The binder, a nanobody, covers a mixed surface on its target: strands that offer aromatic rings and exposed backbone, bordered by a loop that carries lysines and an aspartate. The target is a DUF1801 domain-containing protein from Flavobacteriales. Every structure and binding effect described here is computed; none has been measured in a laboratory.

Target sequence: MHILHELILKIMPDAQLWFLDGKNNEGKIISNPNIGYGLLNLHYTGGKTKAFYQIGMSANTGGISLYIMGIKDKAYLAQTFARQLGKANVSGYCIHFKSLKDLNMTVLEEIIRFGSGPK
Starting binder, the first working design: QVQLVESGGGLVQAGGSLRLSCAASGSISGILAMGWYRQAPGKQRELVAAITSDGIISYADSVKGRFTISRDNAKNTVYLQMNSLKPGDTAVYYCNLMKIEGYDPADYWGQGTQVTVSS

In silico complex, binder last:
């Protein structure tokens, strides 16, 4: 977590930070804790939008999830990076892995740079 | 909780067609994207096609021109029209749905439907 956090900040030194404990205004747990980086306007169903992070990460007993939220082409991560990335599960916006040592760090940097681009 | 129910798989001869359906139910607000992945024995699961909430469509290179993804928003259902099927398309096809709850993206997966293309 610490190494990944520092890598993201190196790539996104001026990014807005999000420290999300997963609780709503009433103190109820509604999501996992996340650290978020940057800002975009996320589009979802019903024509709705929400201010959101560009890059997010969370950790649990199953590993680390890295969320690349600004992707328009859901095939892009899998087609461009998945073979080169290492031992990770890649879906449209999410890269899930157990340890950074399982990953090609150069490819991971490229993914983060891609996700930090202009929205 | 989200439930995804796939249908439409089966056995078909090479050159034939199948249409897969995936109906989403349960807690389906906040949908970012829906799509199809496939997994052949001994291989990693790979993206086949996806459609975002704002209508951006992506295909794996191996299926472009043969497969068409579409969505029926009223039924929360996504379809995959598979034409000119080849034995290499043989796999279990999984529906995928990505949504947000608060600031935590989540992936949901169907149980899968078998597609077998005979030579």

Numbering runs sequentially along each chain. In the starting model, the binder's CDR3 sets Y103 among the target's W18, L20, K50 and F52, and I100 against L42, Y44 and F52. CDR1 pairs its backbone at I31 with the target's T45. CDR2 reaches the charged loop, where S58 meets the target's D73 and K74.

## S53T and D107K

True or false: swapping S53 to T and D107 to K would cost the binder some of its binding to the target?

True, and the predicted loss is large. In the working design, S53 in CDR2 hydrogen-bonds to the backbone of the target's H43, and D107 in CDR3 hydrogen-bonds to S91. The variant has no reliably modelled interface, so its new contacts can't be read. Reversing the charge at 107 may disturb the S91 contact, but the two swaps aren't separated. The working design stands.

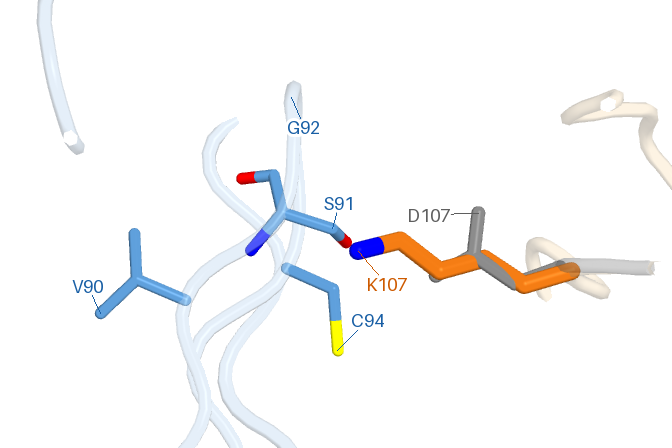
D107K laid onto the earlier design's pose, with the old side chain gray, the new one orange and the target's V90, S91, G92 and C94 blue. The close-ups each come from a single predicted structure, whose polar contacts are dashed; the text follows the consensus of the predictions, so the two can differ.

## A50Q, N96Q and P105L

Would A50Q, N96Q and P105L together be a step backward for this binder?

Yes, binding is predicted to worsen greatly, and the working design is kept. A50 in CDR2 is a small residue against the target's K74, N96 has no steady contact, and P105 in CDR3 rests on Y67 and M69. The model again loses a trustworthy placement. Perhaps the longer glutamine crowds the spot that alanine fills, though any of the three could be responsible.

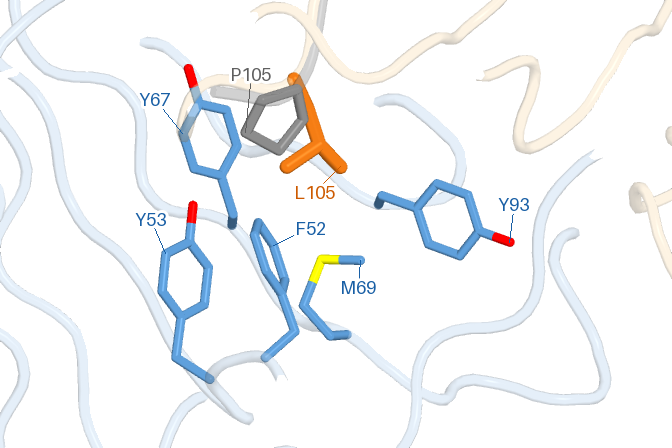
P105L, with the target's F52, Y53, Y67, M69 and Y93.

## D54F and P105L

Does pairing D54F with P105L do anything to binding at all?

Yes, it is predicted to weaken it severely, so the working design does not change. D54 in CDR2 only grazes the target's H43, while P105 sits on Y67 and M69. No dependable interface emerges for the variant. One inference is that a bulky, greasy phenylalanine suits the polar, lysine-bearing edge near position 54 less well than an acid does. P105L is present too, so the blame stays shared.

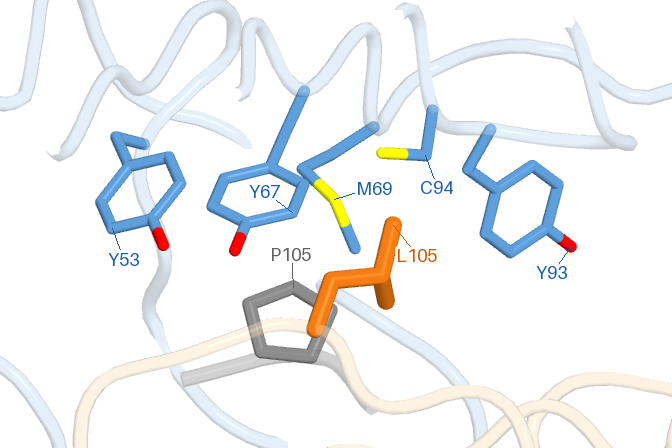
P105L laid onto the earlier design's pose, with the target's Y53, Y67, M69, Y93 and C94.

## I56L and Y103K

Does the variant with I56L and Y103K strengthen or weaken the complex with the target?

It weakens it, by a large predicted margin, and the working design carries on. I56 in CDR2 lies on the target's K72, and I56L is a mild change of shape. Y103 is the ring held among W18, L20, K50 and F52. Lysine removes that ring and brings a positive charge close to the target's K50, a likely reason for the loss, though the model gives no settled contacts to confirm it.

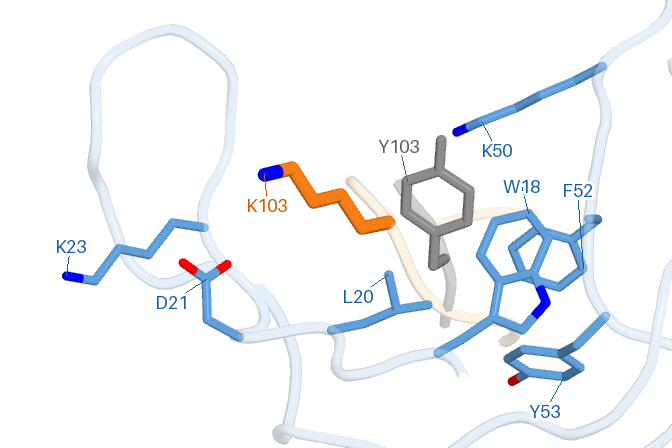
Y103K, with the target's W18, L20, D21, K23, K50, F52 and Y53.

## D104N and A106L

True or false: D104N with A106L would cost the binder some of its binding to the target?

False; it is predicted to gain binding, and this variant becomes the working design. Both positions are in CDR3. D104 touches the target's S31, whereas N104 also covers I30 and hydrogen-bonds to S31. L106 adds only a light brush with the same two residues, where A106 had no steady contact. Uncharged asparagine probably sits more easily beside greasy I30 than aspartate does, but the two swaps share the credit. Elsewhere, E101 now reaches I30 and D61 reaches Q79.

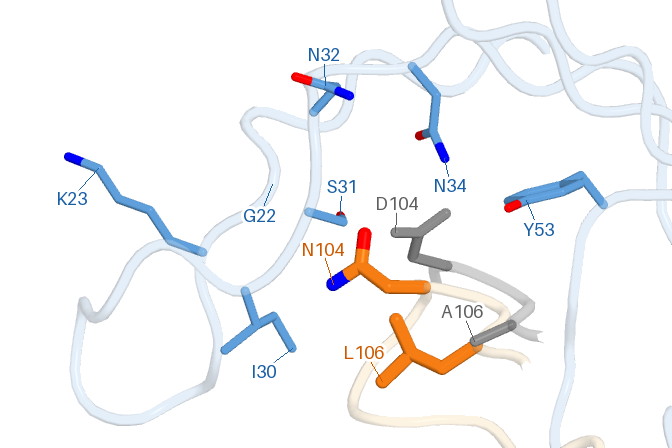
D104N and A106L, with the target's G22, K23, I30, S31, N32, N34 and Y53.

## S58D and Y103L

Would S58D with Y103L be a step backward for this binder?

Yes, binding is predicted to fall sharply, and the working design remains. S58 hydrogen-bonds to the target's D73 and to the backbone of K74. D58 keeps the K74 bond but sets a negative charge near D73, also negative. L103 still touches W18, L20 and F52 but loses K50. Repulsion at 58 and the missing ring at 103 both plausibly hurt, in proportions this variant can't show.

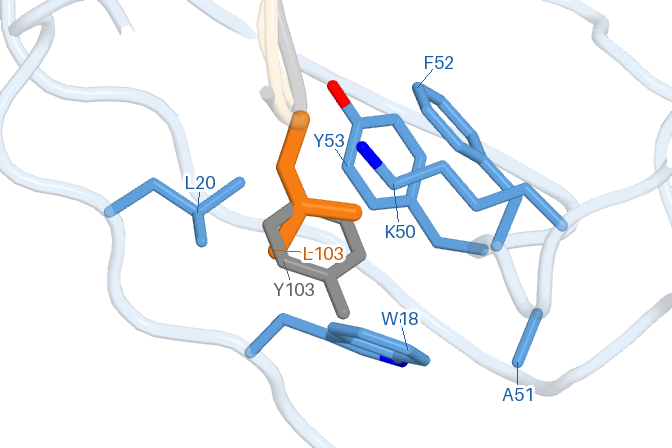
Y103L, with the target's W18, L20, K50, A51, F52 and Y53.

## E101W and P105L

Does combining E101W with P105L do anything to binding at all?

Yes, it is predicted to weaken it, so the working design holds its place. Yet W101 keeps E101's contact with the target's I30 and adds a hydrogen bond to its backbone, and L105 covers Y67 and M69 just as P105 does. The one listed loss is I100's contact with L42. These contacts don't really explain the result.

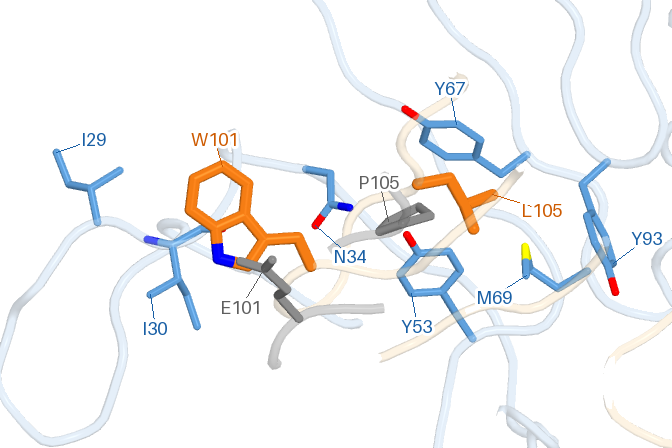
P105L and E101W, with the target's I29, I30, N34, Y53, Y67, M69 and Y93.

## G102N and N104D

Does the variant with G102N and N104D strengthen or weaken the complex with the target?

It is predicted to weaken it; the working design is unchanged. N102 keeps the backbone hydrogen bond to the target's K50 that G102 makes, and gains contact with I30. D104 still touches S31 but loses both its hydrogen bond and the contact with I30. A charged side chain is likely a poorer neighbor for I30, although G102N may contribute to the loss.

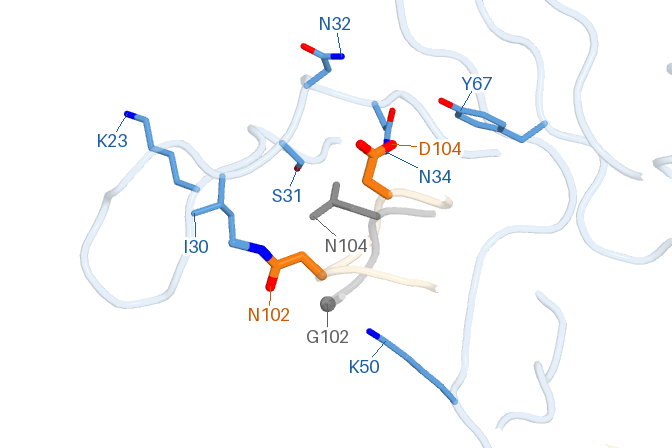
N104D and G102N, with the target's K23, I30, S31, N32, N34, K50 and Y67.

## S29T and S58N

True or false: S29T with S58N would cost the binder some of its binding to the target?

True, binding is predicted to drop, and the working design stays. T29 in CDR1 grazes the target's T45 just as S29 does. N58 keeps its hydrogen bonds to D73 and the K74 backbone but no longer lies against K74, and the nearby contacts of L47 with K74 and I56 with K72 vanish. Asparagine's extra size may be awkward here, even though CDR3 picks up new contacts with Y93 and S91.

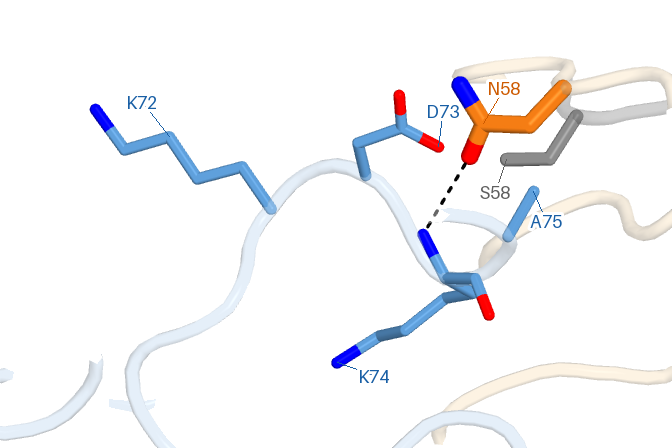
S58N, with the target's K72, D73, K74 and A75.

## G30D, M98F and D107P

Would G30D, M98F and D107P together be a step backward for this binder?

Yes, a large one by prediction, and the working design is retained. D30 in CDR1 keeps the backbone hydrogen bond to the target's T45 and touches Y44. F98 in CDR3 holds Y93 but gives up M69, and position 107 has no steady contact before or after. L32 also loses Y44. These modest changes don't account for so large a loss.

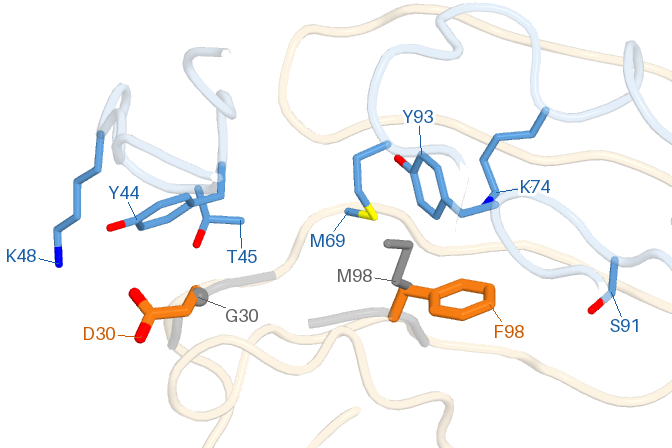
M98F and G30D, with the target's Y44, T45, K48, M69, K74, S91 and Y93.

## E101Q and N104G

Does pairing E101Q with N104G do anything to binding at all?

Yes, it is predicted to weaken it, leaving the working design in place. Q101 still rests on the target's I30, as E101 does. G104 has no side chain with which to hold I30 and S31, which probably matters. Y103 also loses W18 and K50, and I100 loses Y44, though the variant can't say which swap is behind this.

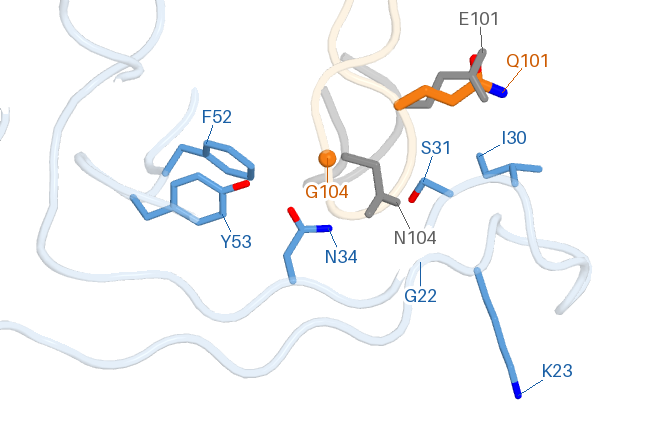
N104G and E101Q, with the target's G22, K23, I30, S31, N34, F52 and Y53.

## A33D and D54E

Does the variant with A33D and D54E strengthen or weaken the complex with the target?

It is predicted to strengthen it, and it becomes the working design. A33 in CDR1 hardly meets the target's K74; D33 forms a salt bridge with it and a hydrogen bond to Y93. E54, longer than D54, rests on H43 and forms a salt bridge with K72. Opposite charges meeting is the likely reason, with credit shared between the swaps. The gain comes despite the loss of Y37's hydrogen bond to the G92 backbone.

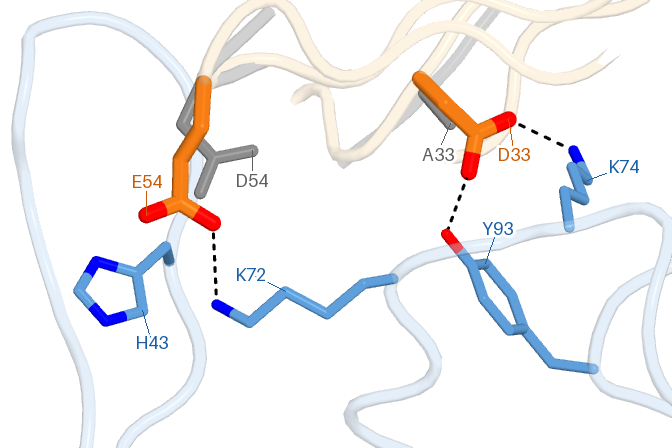
A33D and D54E, with the target's H43, K72, K74 and Y93.

## G30S, I56W and P105Y

True or false: G30S, I56W and P105Y together would cost the binder some of its binding to the target?

True, a loss is predicted, and the working design is kept. S30 touches the target's Y44 more firmly than G30 does, W56 stays on K72 like I56, and Y105 trades P33 for M69 and Y93 while keeping Y67. M98 loses Y93. On paper the contacts look no poorer, so they don't explain the outcome.

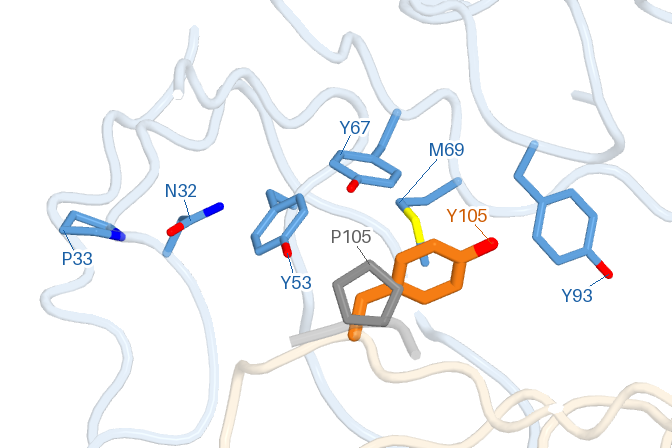
P105Y, with the target's N32, P33, Y53, Y67, M69 and Y93.

## G30A, I31V and I56R

Would G30A, I31V and I56R together be a step backward for this binder?

No, a step forward by prediction, and this variant becomes the working design. A30 rests on the target's Y44 and makes a backbone hydrogen bond to T45, both of which G30 only approaches. V31 keeps all of I31's contacts with T45. R56 stays on K72 and adds a hydrogen bond to its backbone, something isoleucine's nonpolar side chain can't do. That may help, but the three swaps arrive together.

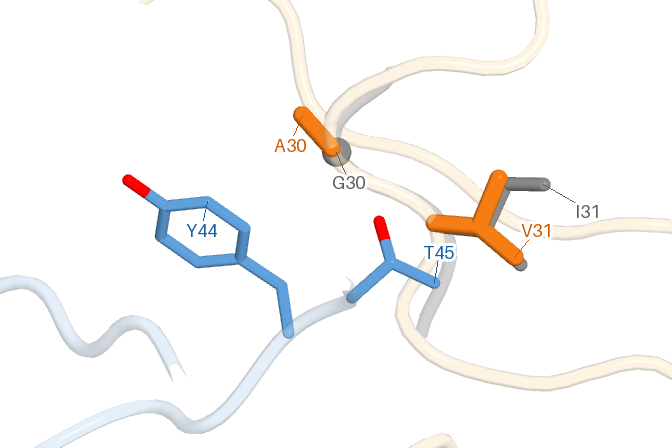
I31V and G30A, with the target's Y44 and T45.

## G102N and P105L again

Does adding G102N and P105L do anything to binding at all?

Not really; it is predicted to be about neutral, so the working design stays. N102 gives up G102's backbone hydrogen bond to the target's K50, but its side chain bonds to the K23 backbone and touches N24. L105 keeps Y67 and M69 and adds F52. Meanwhile, Y103 loses its backbone bond to Y53 and I100 loses F52. Gains and losses seem to offset each other.

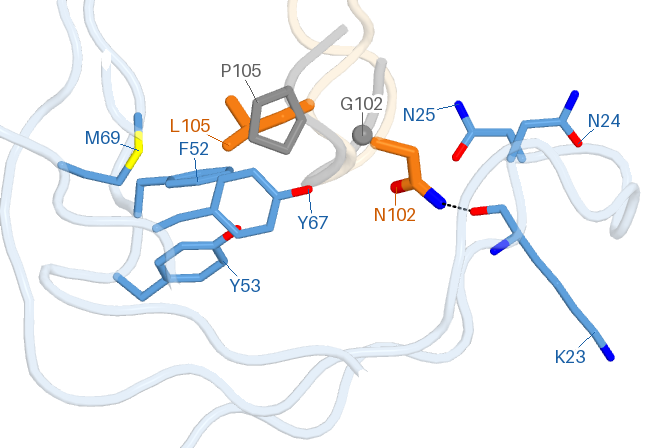
P105L and G102N, with the target's K23, N24, N25, F52, Y53, Y67 and M69.

## E54N, Y103I and N104F

Does the variant with E54N, Y103I and N104F strengthen or weaken the complex with the target?

It is predicted to weaken it, and the working design is unchanged. N54 loses E54's hydrogen bond to the target's H43. I103 keeps L20 and F52 but drops W18 and K50, and F104 swaps I30 for N34. Losing the acid at 54 and the aromatic ring at 103 may both matter, but no single swap can be blamed.

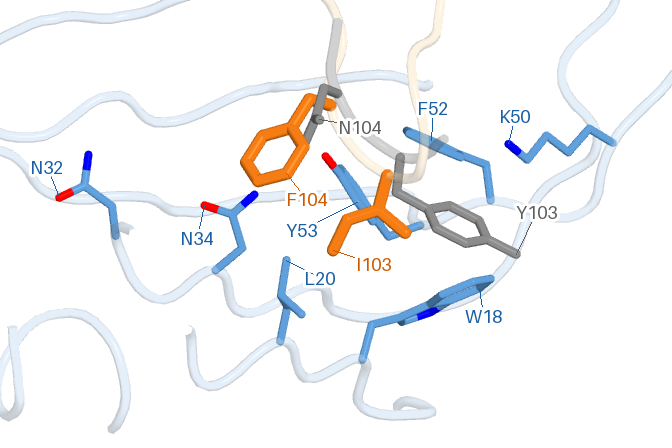
Y103I and N104F, with the target's W18, L20, N32, N34, K50, F52 and Y53.

## What this target wants from a binder

The best design overall is the one made by G30A, I31V and I56R, on top of D104N, A106L, A33D and D54E. It is predicted to bind far better than the start, through a confidently modelled interface.

Final sequence: QVQLVESGGGLVQAGGSLRLSCAASGSISAVLDMGWYRQAPGKQRELVAAITSEGRISYADSVKGRFTISRDNAKNTVYLQMNSLKPGDTAVYYCNLMKIEGYNPLDYWGQGTQVTVSS

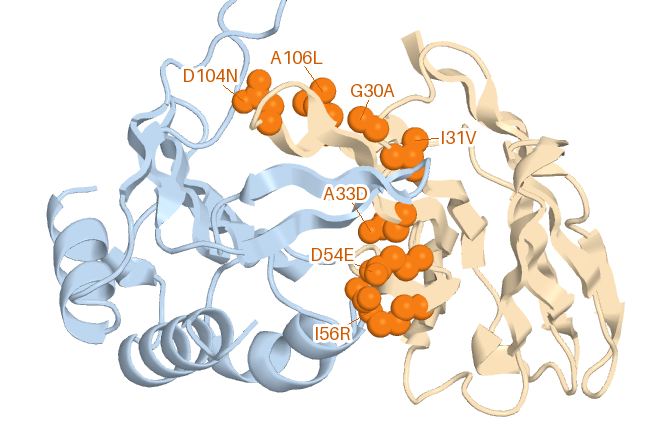
The whole final complex, target pale blue and binder pale orange, with the side chains that differ from the start as orange spheres.

The predictions favor an aromatic tyrosine at 103, among the target's W18, L20, K50 and F52: lysine, leucine and isoleucine all appear in losing variants, always with company. At 104 they favor asparagine beside I30 and S31, with aspartate, glycine and phenylalanine all in weaker variants.

Toward the target's K72 and K74, they favor acids at 33 and 54. Near D73, they favor small, neutral serine at 58 and argue against adding negative charge. Arginine at 56 and alanine at 30 belong to the best design, but their separate worth is untested.

Some positions stay open. P105L appears in losing variants and in one neutral one, and G102N in one of each, so neither is clearly harmful or useful. The safest reading is to keep the ring at 103, match charges along the lysine-bearing loop, and treat every swap tested in company as a lead to test alone.